Engineer: The target is a YhcH/YjgK/YiaL family protein from Candidatus Scalindua sp. Its sequence, possibly a single domain, is: MIIDRVEYCGCYPYGSAWNRAFTFLRTVTPNSEETKYEIQGDDIHAIISSYNTKEPHKFEAHREYVDIQCILEGQELIESTTLNELAVDIPYDSEKDVAFYLKSDSWKTISHLLPGIFIVFFPHDAHMPGVSVGDSPAFVKKVVVKIKAELLRL

Our starting 67-residue minibinder is: NEEEKEEDKELLEEILAQAIARYNANKKKVAAAGKKSSKGQQEADAKLAKSLLTSIESILKELKKLQ

A model of the two together, with the target as the first chain:
């Protein structure tokens, strides 16, 4: 996984798909509509949504797409570890491109996601988004850009 | 570099055209419905219009940087 300031996205030589994702992200504001956006058909698309943060729950991972996540409003914690550290809870759903995993006693990273920060989850990264920073649920508006993994030449 | 600027311009113009088309479609929907739509629907349509105008302005700012 990668976590960095959006201003440093040019330090990552992942090619055209990466550049298109960040070109789109520069047009997004807290007032942007909560919907699906096509950047390059389904191969590169974005989802803007809002929710309240909650307590730690389940890890998720994706197989077909790499996630680039940015906060538009609010803040959250995201827990992450590598997929090989976890047991499957809900098997892979190819229509939603998601599987869910049980928590384990293995190592994890806890990232504080704020406006101006991006985080990247590759298919081998399990992540638990939307965890409350404080003691109570808080509003978050987030954009997730999904890039077909093959476009990043991983 | 010129190739990256051209790719950025093409993407920005495409998403601008989509935002404008959605803004105009929403205006036509509102005009056709008149006062017969619910109060909740009227508020949602107004919020969408403001959201789309903000997006258009943001995209135009990015296009100006490429001039």
């Amino acid at each position: 996984m990668i976590i960095d300031r959006v201003e440093y996205c040019g330090c990552y030589p992942y090619g055209s798909a990466w550049n298109r994702a960040f070109t789109f992200l520069r047009t997004v504001t807290p007032n942007s509509e909560e919907t699906k956006y096509e950047i390059q058909g389904d191969d590169i698309h974005a989802i803007i949504s809002s929710y309240n943060t909650k307590e730690p729950h389940k890890f998720e991972a994706h197989r077909e797409y790499v996630d680039i996540q940015c906060i538009l409003e609010g803040q959250e914690l995201i827990e992450s570890t590598t997929l090989n550290e976890l047991a499957v809870d809900i098997p892979y759903d190819s229509e939603k491109d998601v599987a869910f995993y049980l928590k384990s006693d293995s190592w994890k990273t806890i990232s504080h996601l704020l406006p101006g920060i991006f985080i990247v989850f590759f298919p081998h990264d399990a992540h638990m988004p939307g965890v409350s920073v404080g003691d109570s649920p808080a509003f978050v508006k987030k954009v997730v850009v999904k890039i077909k993994a093959e476009l990043l030449r991983l | 570099n010129e190739e990256e600027k051209e790719e950025d311009k093409e993407l920005l113009e495409e998403i601008l055209a989509q935002a404008i088309a959605r803004y105009n479609a929403n205006k036509k929907k509102v005009a056709a419905a008149g006062k017969k739509s619910s109060k909740g629907q009227q508020e949602a349509d107004a919020k969408l219009a403001k959201s789309l105008l903000t997006s258009i302005e943001s995209i135009l700012k990015e296009l100006k940087k490429l001039q």

Where does it sit?

Analyst: Its two helices cover the target's helical stretch from S16 to T27, the following loop and strand residues E38 and I39. All structures and binding changes here are predictions, not measurements.

Engineer: Binder S51, in helix 2, hydrogen-bonds to the backbone of target N31 and E33. What happens to binding with S51A?

Analyst: It is predicted to improve, making this the current lead. Alanine loses those bonds and only grazes both residues. The contacts don't explain the gain, though alanine generally favors helices.

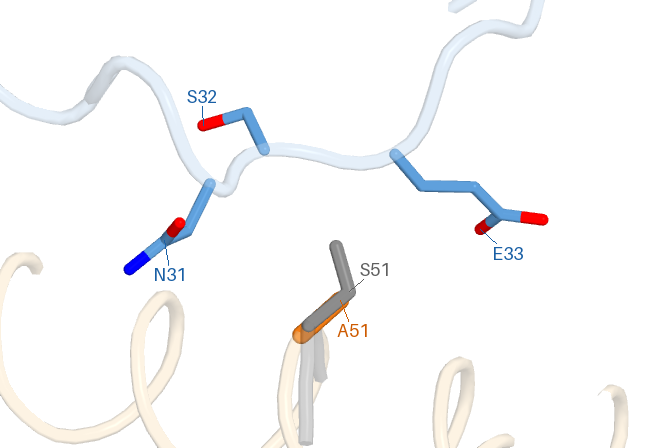
S51A beside target N31, S32 and E33, with the old side chain gray, the new orange and target residues blue. In every panel, a dashed line is a polar contact in that particular model; the discussion ignores those that don't recur across predictions.

Engineer: Binder I15, in helix 1, brushes target F24 and T27. Is I15L expected to increase affinity?

Analyst: Yes, an increase is expected, and it carries forward. Leucine packs against F24, probably because branching farther from the backbone suits that ring.

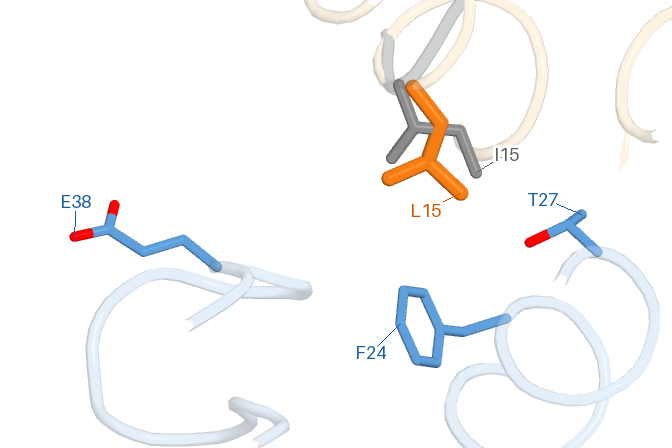
I15L with target F24, T27 and E38.

Engineer: In helix 2, S55 grazes target S32, and E62 salt-bridges target R26. What is the net effect of S55G/E62L?

Analyst: A large predicted loss. L62 packs on R26 and T27 but cannot pair charges, G55 has no steady contact, and binder T54 and S58 lose their hold on target N31 and T27. The missing bridge or a glycine-loosened helix could be responsible.

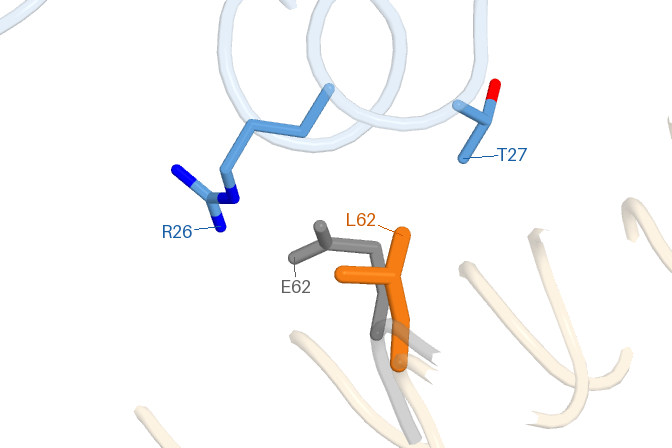
E62L with target R26 and T27.

Engineer: In helix 1, L11 packs against target R20, T23 and I39, while E14 skims R20. Is L11Y/E14Y likely to strengthen binding?

Analyst: No, it probably weakens it greatly. Y11 reaches F24 but loses I39, Y14 finds no steady partner, and binder L15 comes off F24. Tyrosine may be too bulky at 11, though neither mutation is isolated.

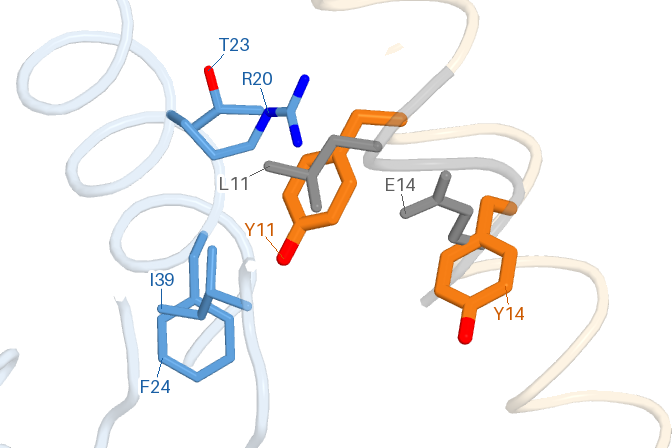
L11Y/E14Y with target R20, T23, F24 and I39.

Engineer: Binder L48, in helix 2, rests on target E33, and A51 grazes N31 and E33. What happens with L48V/A51S?

Analyst: Predicted binding is roughly unchanged, so the current lead stays. Valine hardly reaches E33, while serine regains its backbone bond to N31. The effects may offset each other.

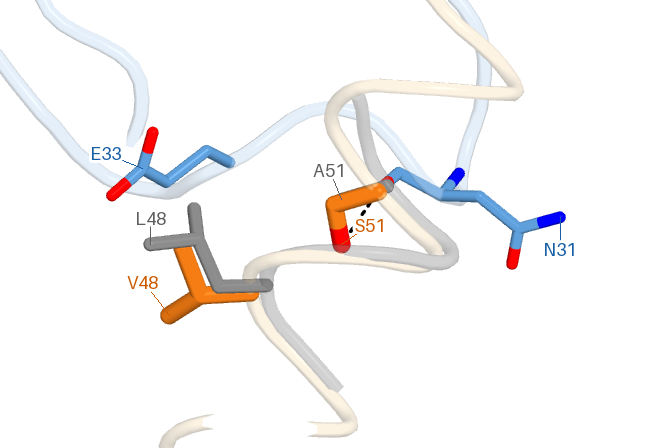
L48V/A51S with target N31 and E33.

Engineer: Is L11K/L48D, replacing the leucines on target R20, T23, I39 and E33, expected to increase affinity?

Analyst: No, a large decrease is expected, and the binder cannot be placed reliably. Both mutations plausibly put like charges together: lysine by R20, aspartate by E33.

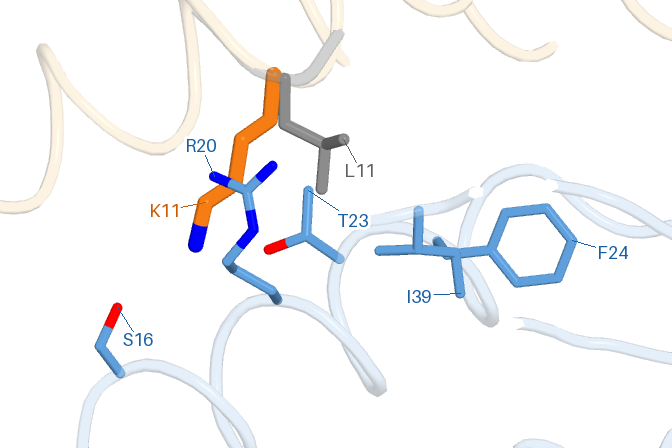
L11K laid onto the earlier pose, with target S16, R20, T23, F24 and I39.

Engineer: What is the net effect of L11V/Q18E, changing that same L11 and a helix 1 glutamine that skims target E38?

Analyst: A net loss in predicted binding. Valine keeps R20 and T23 but misses I39, suggesting it is too short. E18 has no steady contact and may be repelled by E38. Binder E7 gains a hydrogen bond to target S16, without rescuing the mutant.

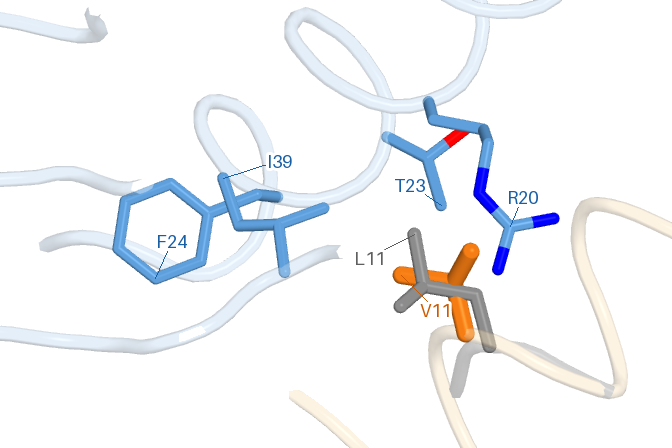
L11V with target R20, T23, F24 and I39.

Engineer: Early in helix 1, E7 grazes target S16, while D8 hydrogen-bonds to T23 and salt-bridges R26. Is E7D/D8A likely to strengthen binding?

Analyst: Yes, likely, and it becomes the current lead. D7 hydrogen-bonds to S16 and packs and pairs charges with R20, while binder E4 gains a hydrogen bond to target N19. A8 only brushes T23. The shorter acid seems well placed, but the credit belongs to the pair.

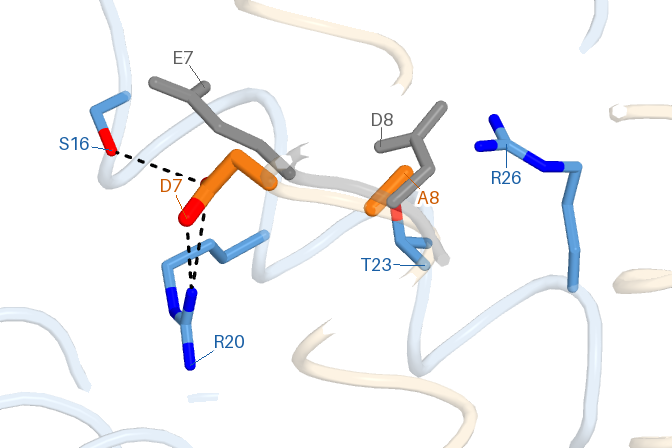
E7D/D8A with target S16, R20, T23 and R26.

Engineer: Binder R22, in helix 1, salt-bridges target E33; K50, in helix 2, has no steady contact. What happens with R22K/K50S?

Analyst: Predicted binding improves, and both carry forward. K22 keeps the bridge, S50 grazes target N31, and binder T54 gains a hydrogen bond to N31. Helix 2 may settle better against the loop, through either mutation.

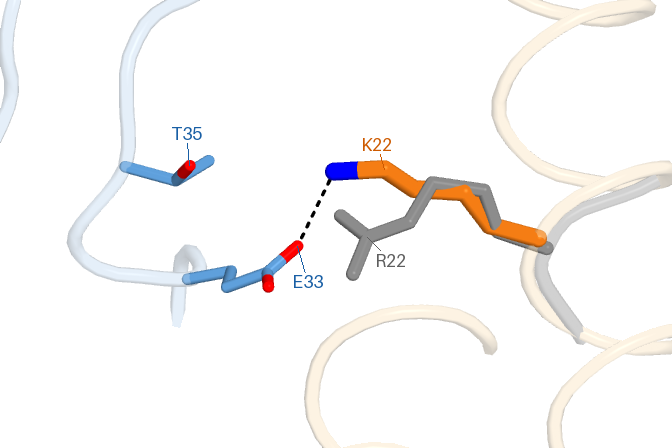
R22K with target E33 and T35.

Engineer: Binder I20 and E43, one in each helix, have no steady target contact. Is I20T/E43R expected to increase affinity?

Analyst: No change is expected, so the current lead stays. Neither new residue engages the target, and a new salt bridge from binder E10 to target R20 brings no evident benefit.

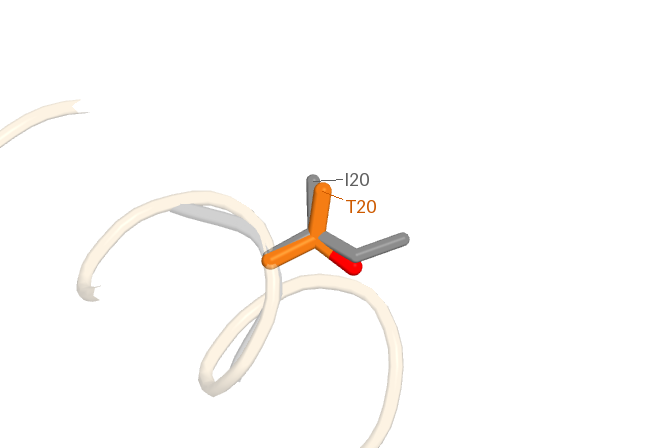
Binder I20T, with no target residue close enough to draw.

Engineer: In helix 2, T54 packs on target T29 and N31 and hydrogen-bonds to N31; K64 has no steady partner. What is the net effect of T54D/K64A?

Analyst: A large predicted loss. The binder adopts a different pose, with D54 salt-bridging target R20 and A64 still unengaged. This mutant alone cannot tell us which mutation is responsible.

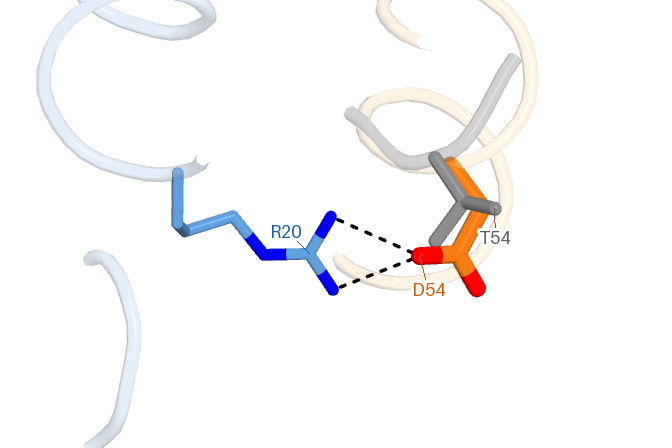
T54D with target R20, the old binder laid onto the new pose.

Engineer: Is K9R/T54D likely to strengthen binding? It changes that threonine again, plus a helix 1 lysine without steady target contact.

Analyst: No, it is probably neutral, and isn't kept. R9 stays unengaged. D54 gives up the packing but keeps a hydrogen bond to N31, so aspartate needn't disturb the pose.

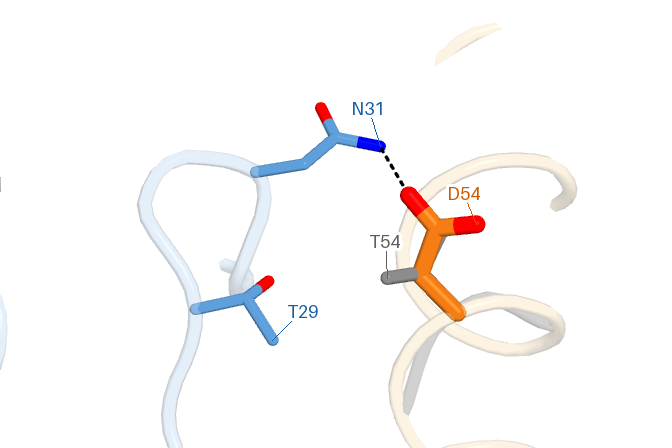
T54D, from K9R/T54D, with target T29 and N31.

Engineer: What happens with T54D alone, replacing the threonine on target T29 and N31?

Analyst: Nothing really, by prediction, so threonine stays. D54 hydrogen-bonds to N31, and binder A51 shifts its packing from E33 to N31. The earlier large loss therefore may reflect K64A or the combination, for reasons the contacts don't reveal.

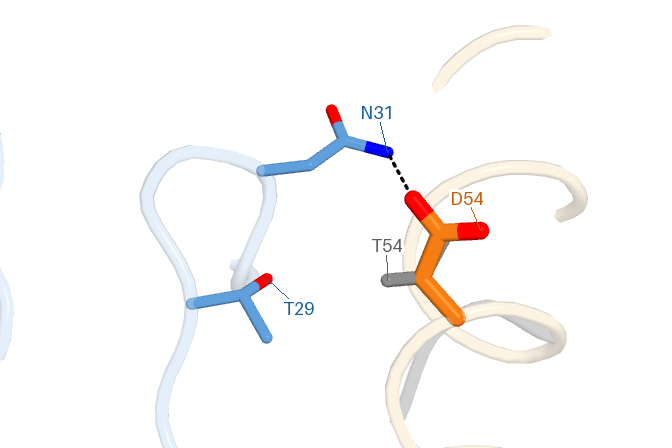
T54D alone with target T29 and N31.

Engineer: Binder D7 packs against and salt-bridges target R20. Is D7K expected to increase affinity?

Analyst: No, a large decrease is expected, with no trustworthy placement of the binder. This single mutation likely turns attraction to R20 into repulsion.

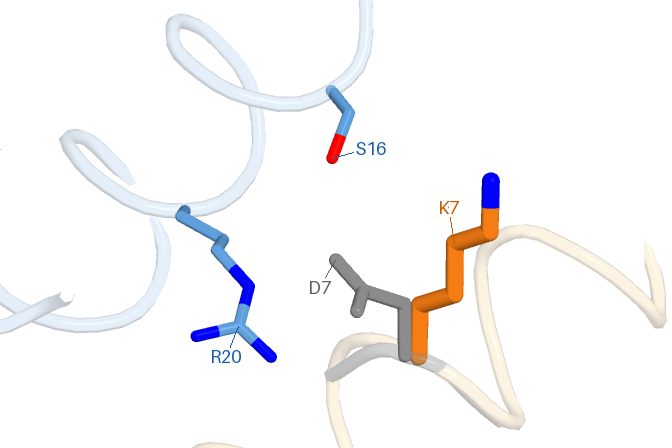
D7K laid onto the earlier pose, with target S16 and R20.

Engineer: What is the net effect of I20T/T54D, changing the binder's unengaged isoleucine and its threonine on target T29 and N31?

Analyst: No net effect is predicted, and the current lead holds. Binder T20 stays unengaged, while D54 hydrogen-bonds to N31 and A51 packs against it. That bond may be enough at 54.

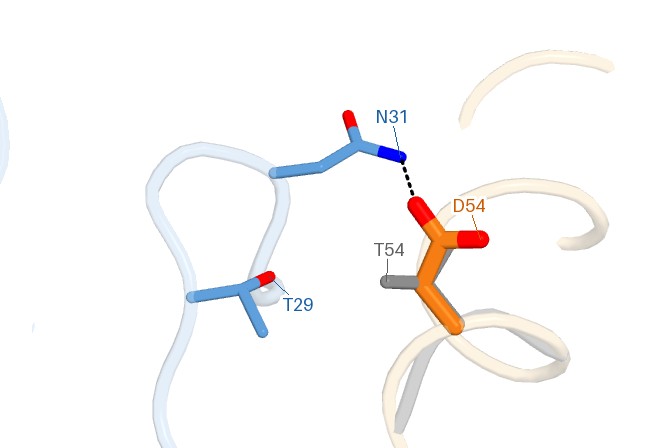
T54D, from I20T/T54D, with target T29 and N31.

Engineer: Binder K35, in the connecting loop, has no steady target contact. Is K35G likely to strengthen binding?

Analyst: No, probably neutral, so it isn't adopted. Glycine is equally unengaged, and binder A51 trades target E33 for N31. The loop seems to tolerate flexibility here.

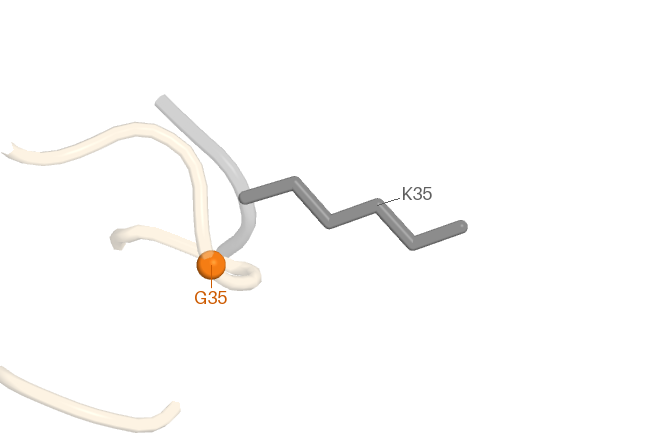
Binder K35G, with no target residue close enough to draw.

Engineer: Binder A31 and A32, late in helix 1, also lack steady target contacts. What happens with A31K/A32K?

Analyst: Predicted binding is roughly unchanged, and the current lead stays. Neither lysine engages the target, so their charges are probably too distant to matter.

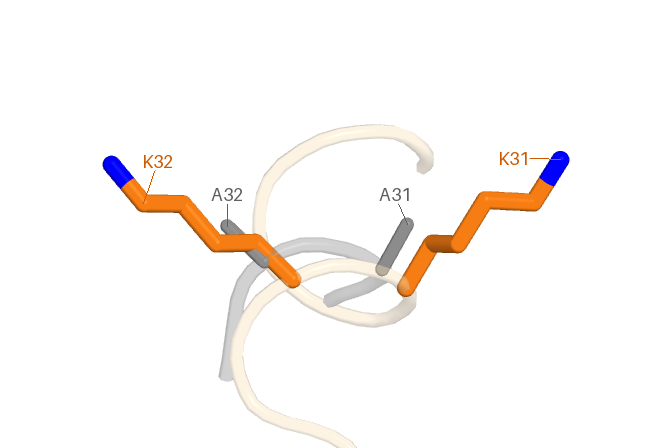
Binder A31K/A32K, with no target residue close enough to draw.

Engineer: Which design is best overall?

Analyst: The one carrying E7D/D8A/I15L/R22K/K50S/S51A, predicted to bind far better than the start, with a confidently modelled interface. Its sequence is: NEEEKEDAKELLEELLAQAIAKYNANKKKVAAAGKKSSKGQQEADAKLASALLTSIESILKELKKLQ

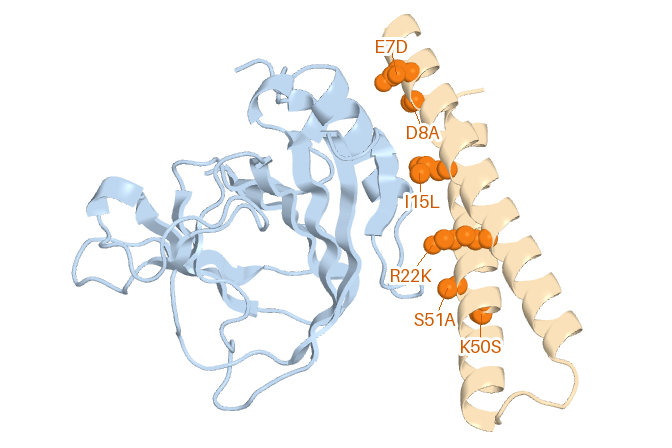
The final complex, target pale blue and binder pale orange, with side chains that differ from the start as orange spheres.

Engineer: So what does this target want from a binder?

Analyst: The predictions favor a hydrophobic center: leucine at binder 11 against target R20, T23 and I39, at 12 against T23 and at 15 against F24, with isoleucine at 59 against T27. Around it they favor complementary charges: aspartate at 7 for R20, lysine at 22 for E33 and glutamate at 62 for R26.

Along helix 2, the modelled interface has L48 and a small A51 against target E33, threonine or aspartate at 54 hydrogen-bonding to N31, and S58 bonding to the backbone of T27.

The clearest thing to avoid is positive charge at binder 7. Predictions also disfavor mutants that resize or charge L11, put an acid at 48, or combine glycine at 55 with loss of E62, though these all come from paired mutations. Changes away from the interface mostly leave predicted binding alone, with K64A a possible exception.